Q: The target is a response regulator from Burkholderia glumae.

Target sequence: MNGQRTWICSGRKFSRAAARPVKVLVVDDDSDSADVAVIYLALMGIEARANKSSRETLAEFRLFAPDVVLLDINMPDLNGFDVARWLRGSTPAQNTVIVAYTCEAWEEIEACAVDAGFDGYFQKASEPALLVRFLKGYEKAGSVDER

Starting binder: DEDEDEDEDESDEERRRRRALYFLNMIQQIIKEMKELDENGKLIFNENLLDDIDLLIRKTKKKLKKADDATKEIYQRLLRELKEMRRIFRRKRR

Modelled complex:
Amino acid sequence: MNGQRTWICSGRKFSRAAARPVKVLVVDDDSDSADVAVIYLALMGIEARANKSSRETLAEFRLFAPDVVLLDINMPDLNGFDVARWLRGSTPAQNTVIVAYTCEAWEEIEACAVDAGFDGYFQKASEPALLVRFLKGYEKAGSVDER
Amino acid sequence: DEDEDEDEDESDEERRRRRALYFLNMIQQIIKEMKELDENGKLIFNENLLDDIDLLIRKTKKKLKKADDATKEIYQRLLRELKEMRRIFRRKRR
Repeated sequence: MNGQRTWICSGRKFSRAAARPVKVLVVDDDSDSADVAVIYLALMGIEARANKSSRETLAEFRLFAPDVVLLDINMPDLNGFDVARWLRGSTPAQNTVIVAYTCEAWEEIEACAVDAGFDGYFQKASEPALLVRFLKGYEKAGSVDER
Repeated sequence: DEDEDEDEDESDEERRRRRALYFLNMIQQIIKEMKELDENGKLIFNENLLDDIDLLIRKTKKKLKKADDATKEIYQRLLRELKEMRRIFRRKRR
């Protein structure tokens, strides 16, 4: 048993112009969880939005153009696996990091999450500071951008 | 012996208390981070974040109105913490 569970499932990275904040879309029908995540991310200089409807995710994704999607698995209507596949079927999402953000145990969702195109997993019970460090690990760093 | 899910019989009251405590702990950690940013001159005013804090205060007041004995003190503390967060942020307004 671990008090904290994270996994990296791919080598996908995001990049951004240094002048703009990292952009994170939180897709989660649990209002309290989403609201706290948005506040914490914003405090740490990350531009975040919460989207509580799985059906509206693609529209919000296109408008917001996030670097990272934090995506709950258990949602009414479309579950997180369906939403991830839907996003991956969209050309703009090829460089977007999608992280399973859920209370579900990794062992229960691993095969479906990898198949659906998730890049990682972060268990909701984990500390907020670990979330920011985990997400920043997906930013393309150390790549030589020769000036 | 099976790997049992010992959460199966958790009462609704125990679940509400656990979630309330988790929420309070997360807000306390955020306030700690906010104070560290402020001390280092890195806390930047954000009108949208202030609006989000105000919304959480209103939601917490509604939860406090409906709270049972198990969660009442937790929501009272949460409300104080959110108001503290708001106060710190308001002082940073241009």

A: All structures and outcomes here are computed, and none is confirmed by experiment.

Q: The binder's Tyr22, in helix 1, rests on target Ala125, while its Lys62, in helix 2, has no steady contact. With Tyr22His and Lys62Arg, would binding suffer?

A: No, predicted binding holds about steady. Neither new residue keeps a contact, which suggests the Ala125 contact contributes little. The starting binder remains the working design.

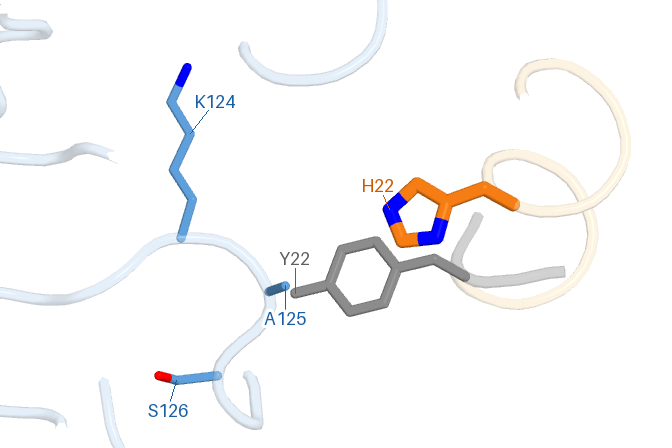
Tyr22His near target Lys124, Ala125 and Ser126, with the old side chain gray, the new one orange and target residues blue. The close-ups each come from a single predicted structure, whose polar contacts are dashed; the description keeps to bonds found in a majority of the models.

Q: Ile53, in binder helix 2, only grazes target Ile39. After Ile53Asn, does the binder attach better?

A: No, it is predicted to attach about as before, so Ile53 stays. Asparagine also just brushes Ile39, and so marginal a contact probably tolerates a polar group.

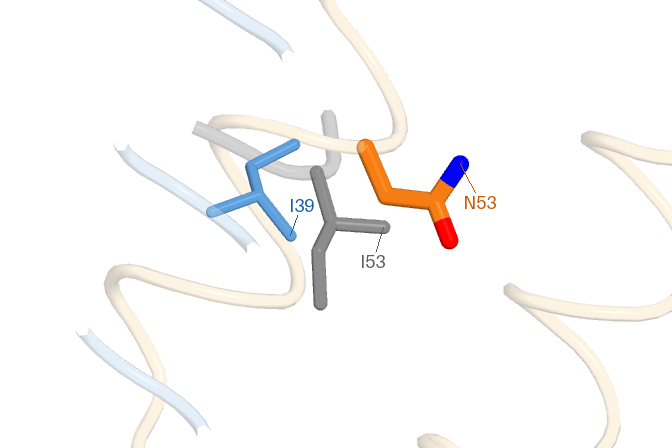
Ile53Asn beside target Ile39.

Q: Leu37, in binder helix 1, packs against target Leu43. Would you expect Leu37Ser to destabilise the complex?

A: Yes, the modelled complex is less stable, and Leu37 stays. Serine loses the contact, probably being too small and polar to cover Leu43.

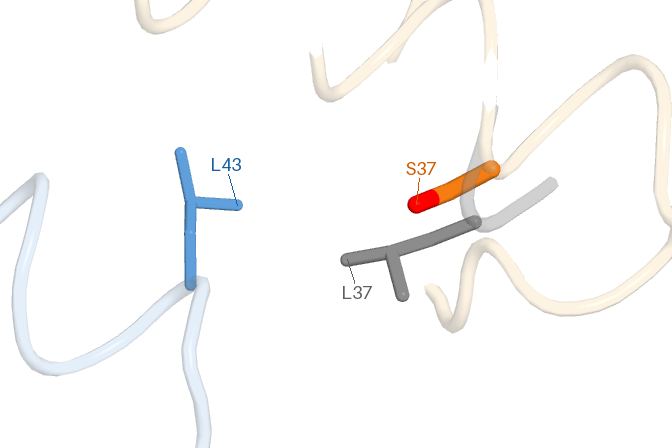
Leu37Ser beside target Leu43.

Q: In binder helix 1, Met26 touches target Val36 and Pro128, and Ile30 touches target Ile39 and Tyr40. Do Met26Tyr and Ile30Asp reduce affinity?

A: Yes, predicted affinity falls sharply, and both are dropped. Tyrosine keeps methionine's partners and hydrogen-bonds to the backbone of target Ser126. Aspartate lies against target Tyr40 and Leu43, where burying a charge is plausibly costly, though the tyrosine may share the blame.

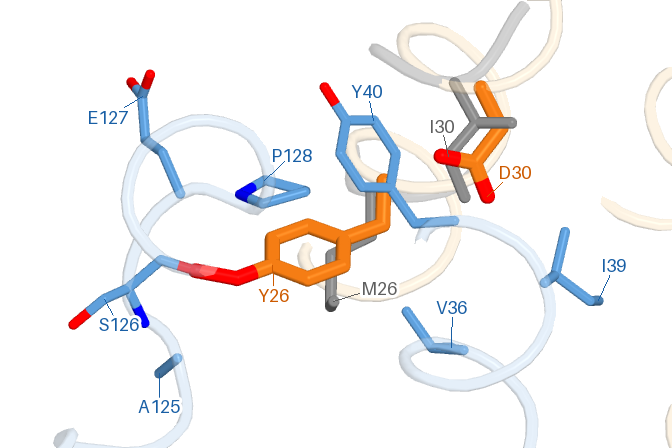
Met26Tyr and Ile30Asp among target residues including Val36, Ile39, Tyr40, Ser126 and Pro128.

Q: Arg19, in binder helix 1, hardly reaches target Asp30. With Arg19Lys, does the binder hold on any differently?

A: Not really; the prediction is about the same, and Arg19 stays. Lysine forms a salt bridge with Asp30, while binder Tyr22 leaves target Ala125. Competition from water may limit what the bridge is worth.

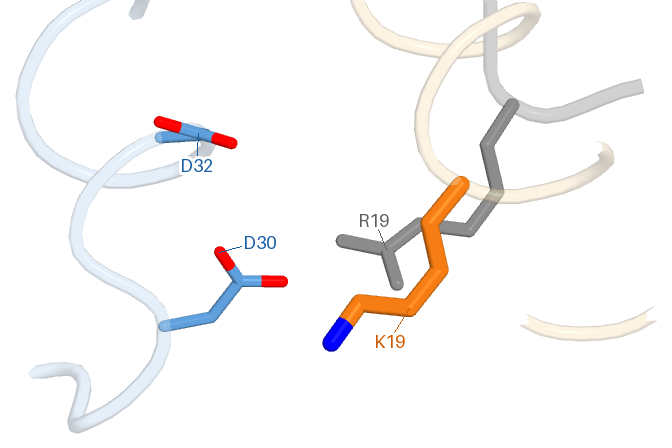
Arg19Lys near target Asp30 and Asp32.

Q: Binder Ile30 sits on target Ile39 and Tyr40. Would binding suffer with Ile30Leu?

A: No, predicted binding improves, and this variant becomes the working design. Leucine keeps both partners, while binder Lys59 gains a salt bridge with target Asp32 and packs against target Asp35. Leucine branches farther from the backbone, which may seat the helices better.

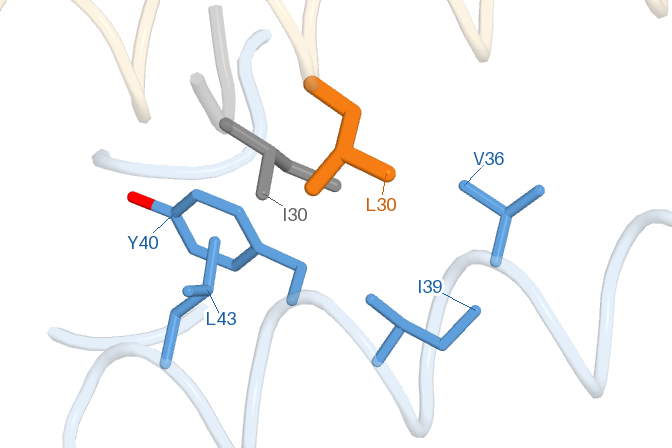
Ile30Leu facing target Val36, Ile39, Tyr40 and Leu43.

Q: Binder Leu30 now covers target Ile39 and Tyr40, while Arg90, in binder helix 3, makes no lasting contact. After Leu30Ile and Arg90Leu, does the binder attach better?

A: No, it is predicted to attach less well, so neither is kept. The binder shifts, its Ile30 reaches only Tyr40, and its Lys59 loses those new contacts. Leu90 stays off the target. This fits a preference for leucine at 30, although Arg90Leu could contribute.

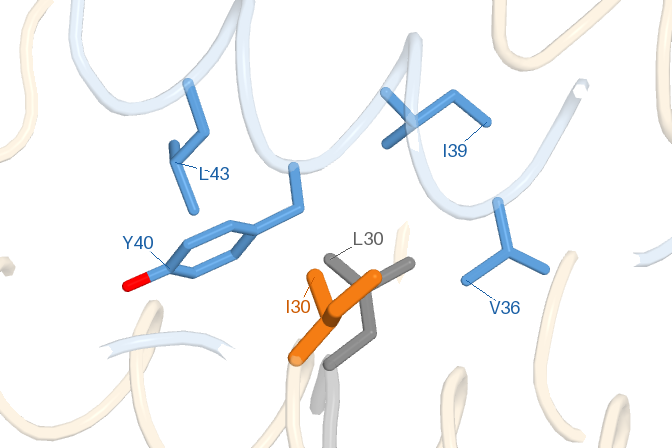
Leu30Ile facing target Val36, Ile39, Tyr40 and Leu43.

Q: Binder Asp5 lies in a loop with no steady contact, and Asp52, in helix 2, leans on target Ile39. Would you expect Asp5Gln and Asp52Val to destabilise the complex?

A: Yes, the model destabilises it greatly, and both are discarded. Gln5 finds no partner and valine still meets Ile39, so the contacts leave the drop unexplained. Valine's poor fit to helices is one possibility.

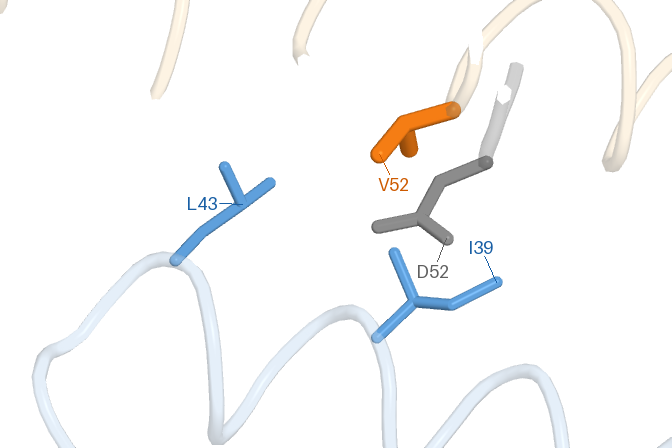
Asp52Val near target Ile39 and Leu43.

Q: Glu33, in binder helix 1, lies against target Tyr40. Does Glu33Asn reduce affinity?

A: Yes, predicted affinity drops steeply, so Glu33 stays. Asparagine still touches Tyr40, but binder Lys59 loses its bridge to target Asp32 and sits near target Lys52, a like charge. A shorter side chain less suited to helices may unsettle the interface.

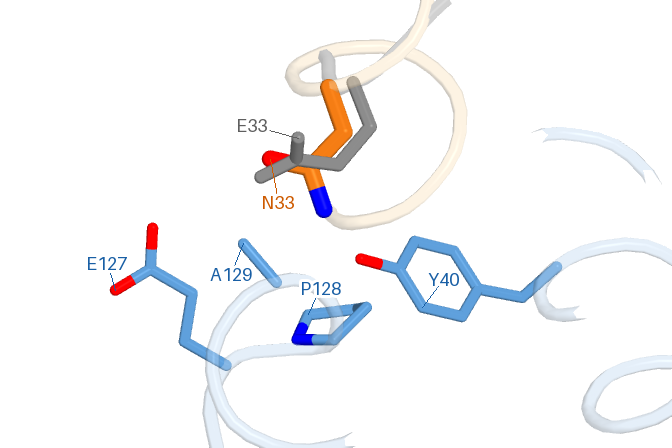
Glu33Asn near target Tyr40, Glu127, Pro128 and Ala129.

Q: In binder helix 1, Phe23 touches target Asp32, and Glu33 touches target Tyr40. With Phe23Trp and Glu33Gln, is the hold any different?

A: Not really; the predicted hold is similar, and the working design stands. Tryptophan adds target Val36, and glutamine adds target Leu43 and Met44. Length may matter more than charge at 33, unless tryptophan masks a loss.

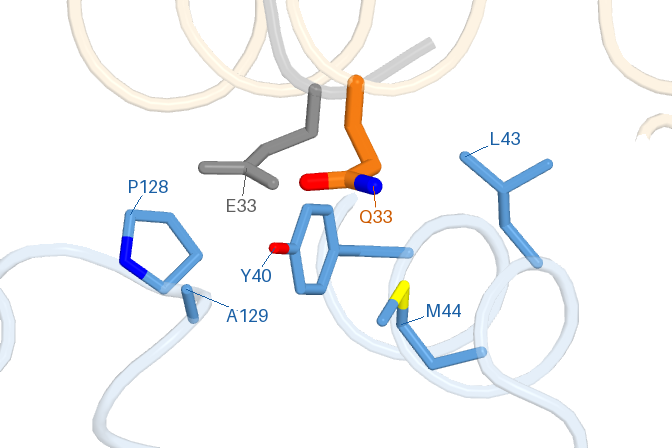
Glu33Gln among target Tyr40, Leu43, Met44, Pro128 and Ala129.

Q: In the working design, Met26 contacts target Ser33 and Val36, and Leu37 contacts target Leu43. Would binding suffer with Met26His and Leu37Trp?

A: Yes, predicted binding suffers badly, and neither is kept. No reliable bound arrangement emerges, so the new contacts are unknown. Either ring might fit poorly where a nonpolar chain sat.

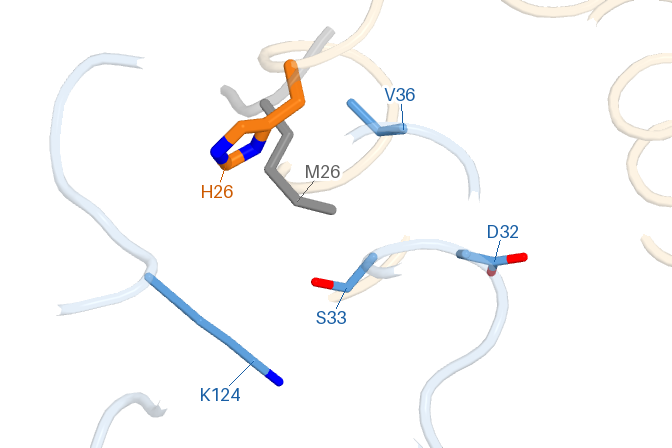
Met26His near target Asp32, Ser33, Val36 and Lys124.

Q: Binder Leu37 rests on target Leu43. After Leu37Met alone, does the binder attach better?

A: No, it is predicted to attach far less well, and leucine stays. Methionine still reaches Leu43, but binder Lys59 loses its bridge to target Asp32. Greasiness alone seems insufficient; leucine's branched shape may matter.

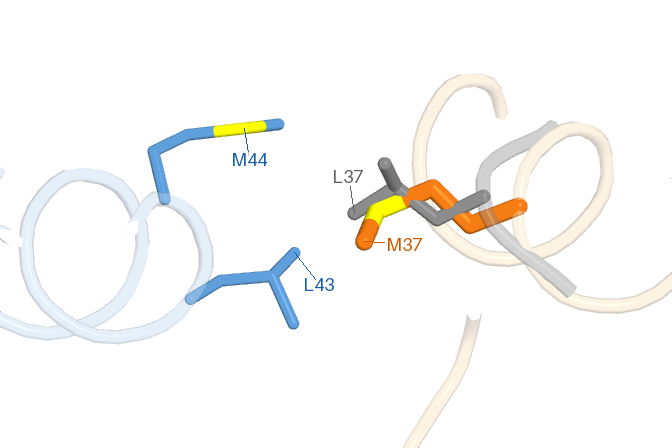
Leu37Met beside target Leu43 and Met44.

Q: Binder Phe23 meets target Asp32, and binder Leu37 meets target Leu43. Would you expect Phe23Leu and Leu37Glu to destabilise the complex?

A: Yes, severely in the model, so both are dropped. Leu23 touches target Asp32 and Val36, while glutamate leaves Leu43 and merely skims target Met44. Losing Leu37 is the likelier cause, given the other variants there, though Phe23Leu is untested alone.

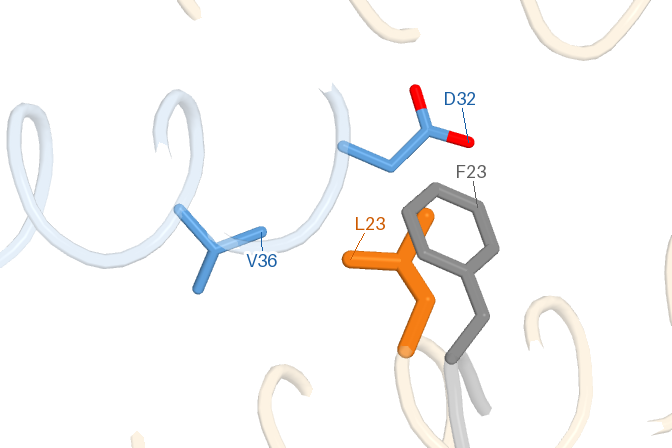
Phe23Leu beside target Asp32 and Val36.

Q: In binder helix 2, Lys63 forms a salt bridge with target Asp32, and Lys65 has no steady partner. Do Lys63Ile and Lys65Ala reduce affinity?

A: No, predicted affinity rises, and this becomes the working design. Isoleucine only brushes Asp32, and alanine makes no contact. Binder Arg18, Arg19 and Tyr22 gain packing on target Cys103, Asp30 and Val36 respectively, while binder Glu33 leaves target Tyr40. Helix 1 may settle better, but neither mutation can be credited alone.

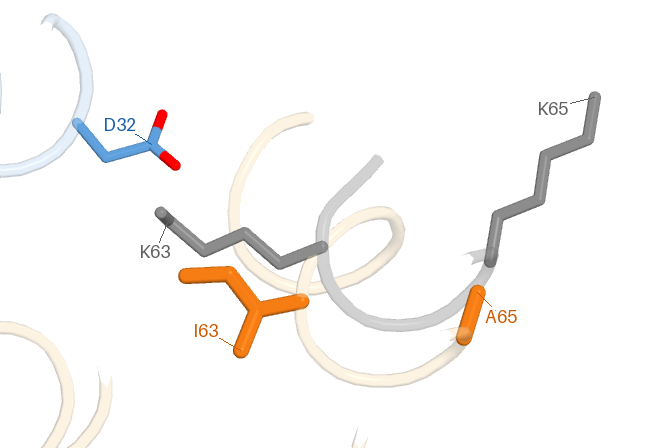
Lys63Ile and Lys65Ala with target Asp32, the old binder laid onto the new pose.

Q: Met34, in binder helix 1, touches target Leu43, while Thr71, in binder helix 3, has no stable contact. With Met34Leu and Thr71Lys, does the binder hold on differently?

A: Not really; the prediction changes little, and neither is adopted. Leucine keeps the Leu43 contact and lysine makes none, suggesting either nonpolar chain serves at 34.

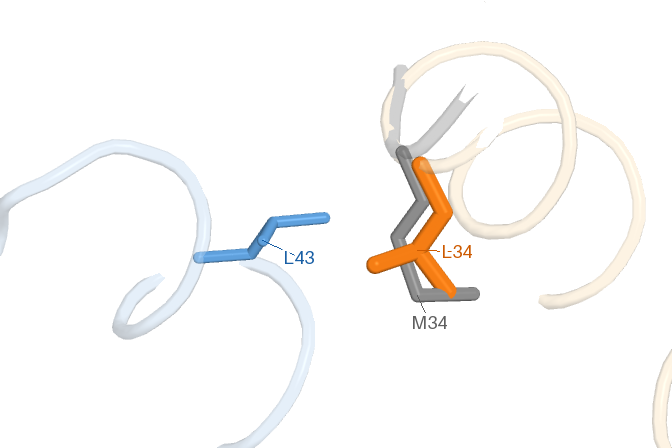
Met34Leu beside target Leu43.

Q: Which design is best overall?

A: The one carrying Ile30Leu, Lys63Ile and Lys65Ala. It has a confidently modelled interface and is predicted to bind far better than the start.

Final sequence: DEDEDEDEDESDEERRRRRALYFLNMIQQLIKEMKELDENGKLIFNENLLDDIDLLIRKTKKILAKADDATKEIYQRLLRELKEMRRIFRRKRR

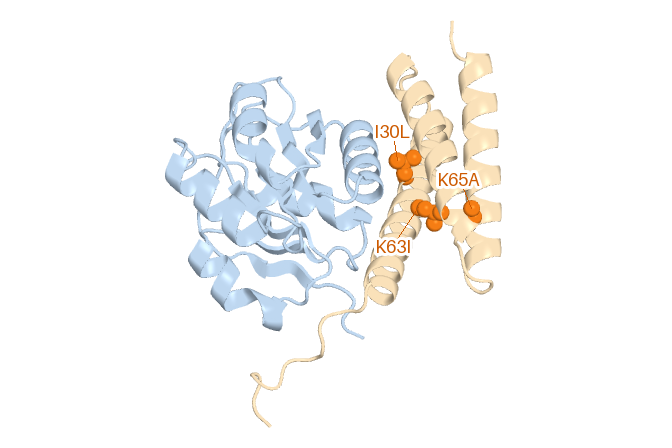
The final complex, with the target pale blue, the binder pale orange and side chains that differ from the start as orange spheres.

Q: What does this target want from a binder?

A: The predictions favor nonpolar cover for the target's helical stretch of Val36, Ile39, Tyr40 and Leu43. On the binder, that means leucine at 30 and 37, methionine or leucine at 34, and a long glutamate or perhaps glutamine at 33, supported by Phe23, Met26 and Leu56. Binder Tyr22 hydrogen-bonds to target Tyr101 in the final model.

Nearby acids pair with positive side chains: binder Lys59 with target Asp32 and Asp35, and binder Arg19 with target Asp29. Not every salt bridge pays, and the one from binder Lys63 appears dispensable.

The predictions disfavor replacing binder Leu37, even with methionine, or putting asparagine at 33. Variants with aspartate at 30, rings at 26 or valine at 52 also fare poorly, though each carries a second mutation.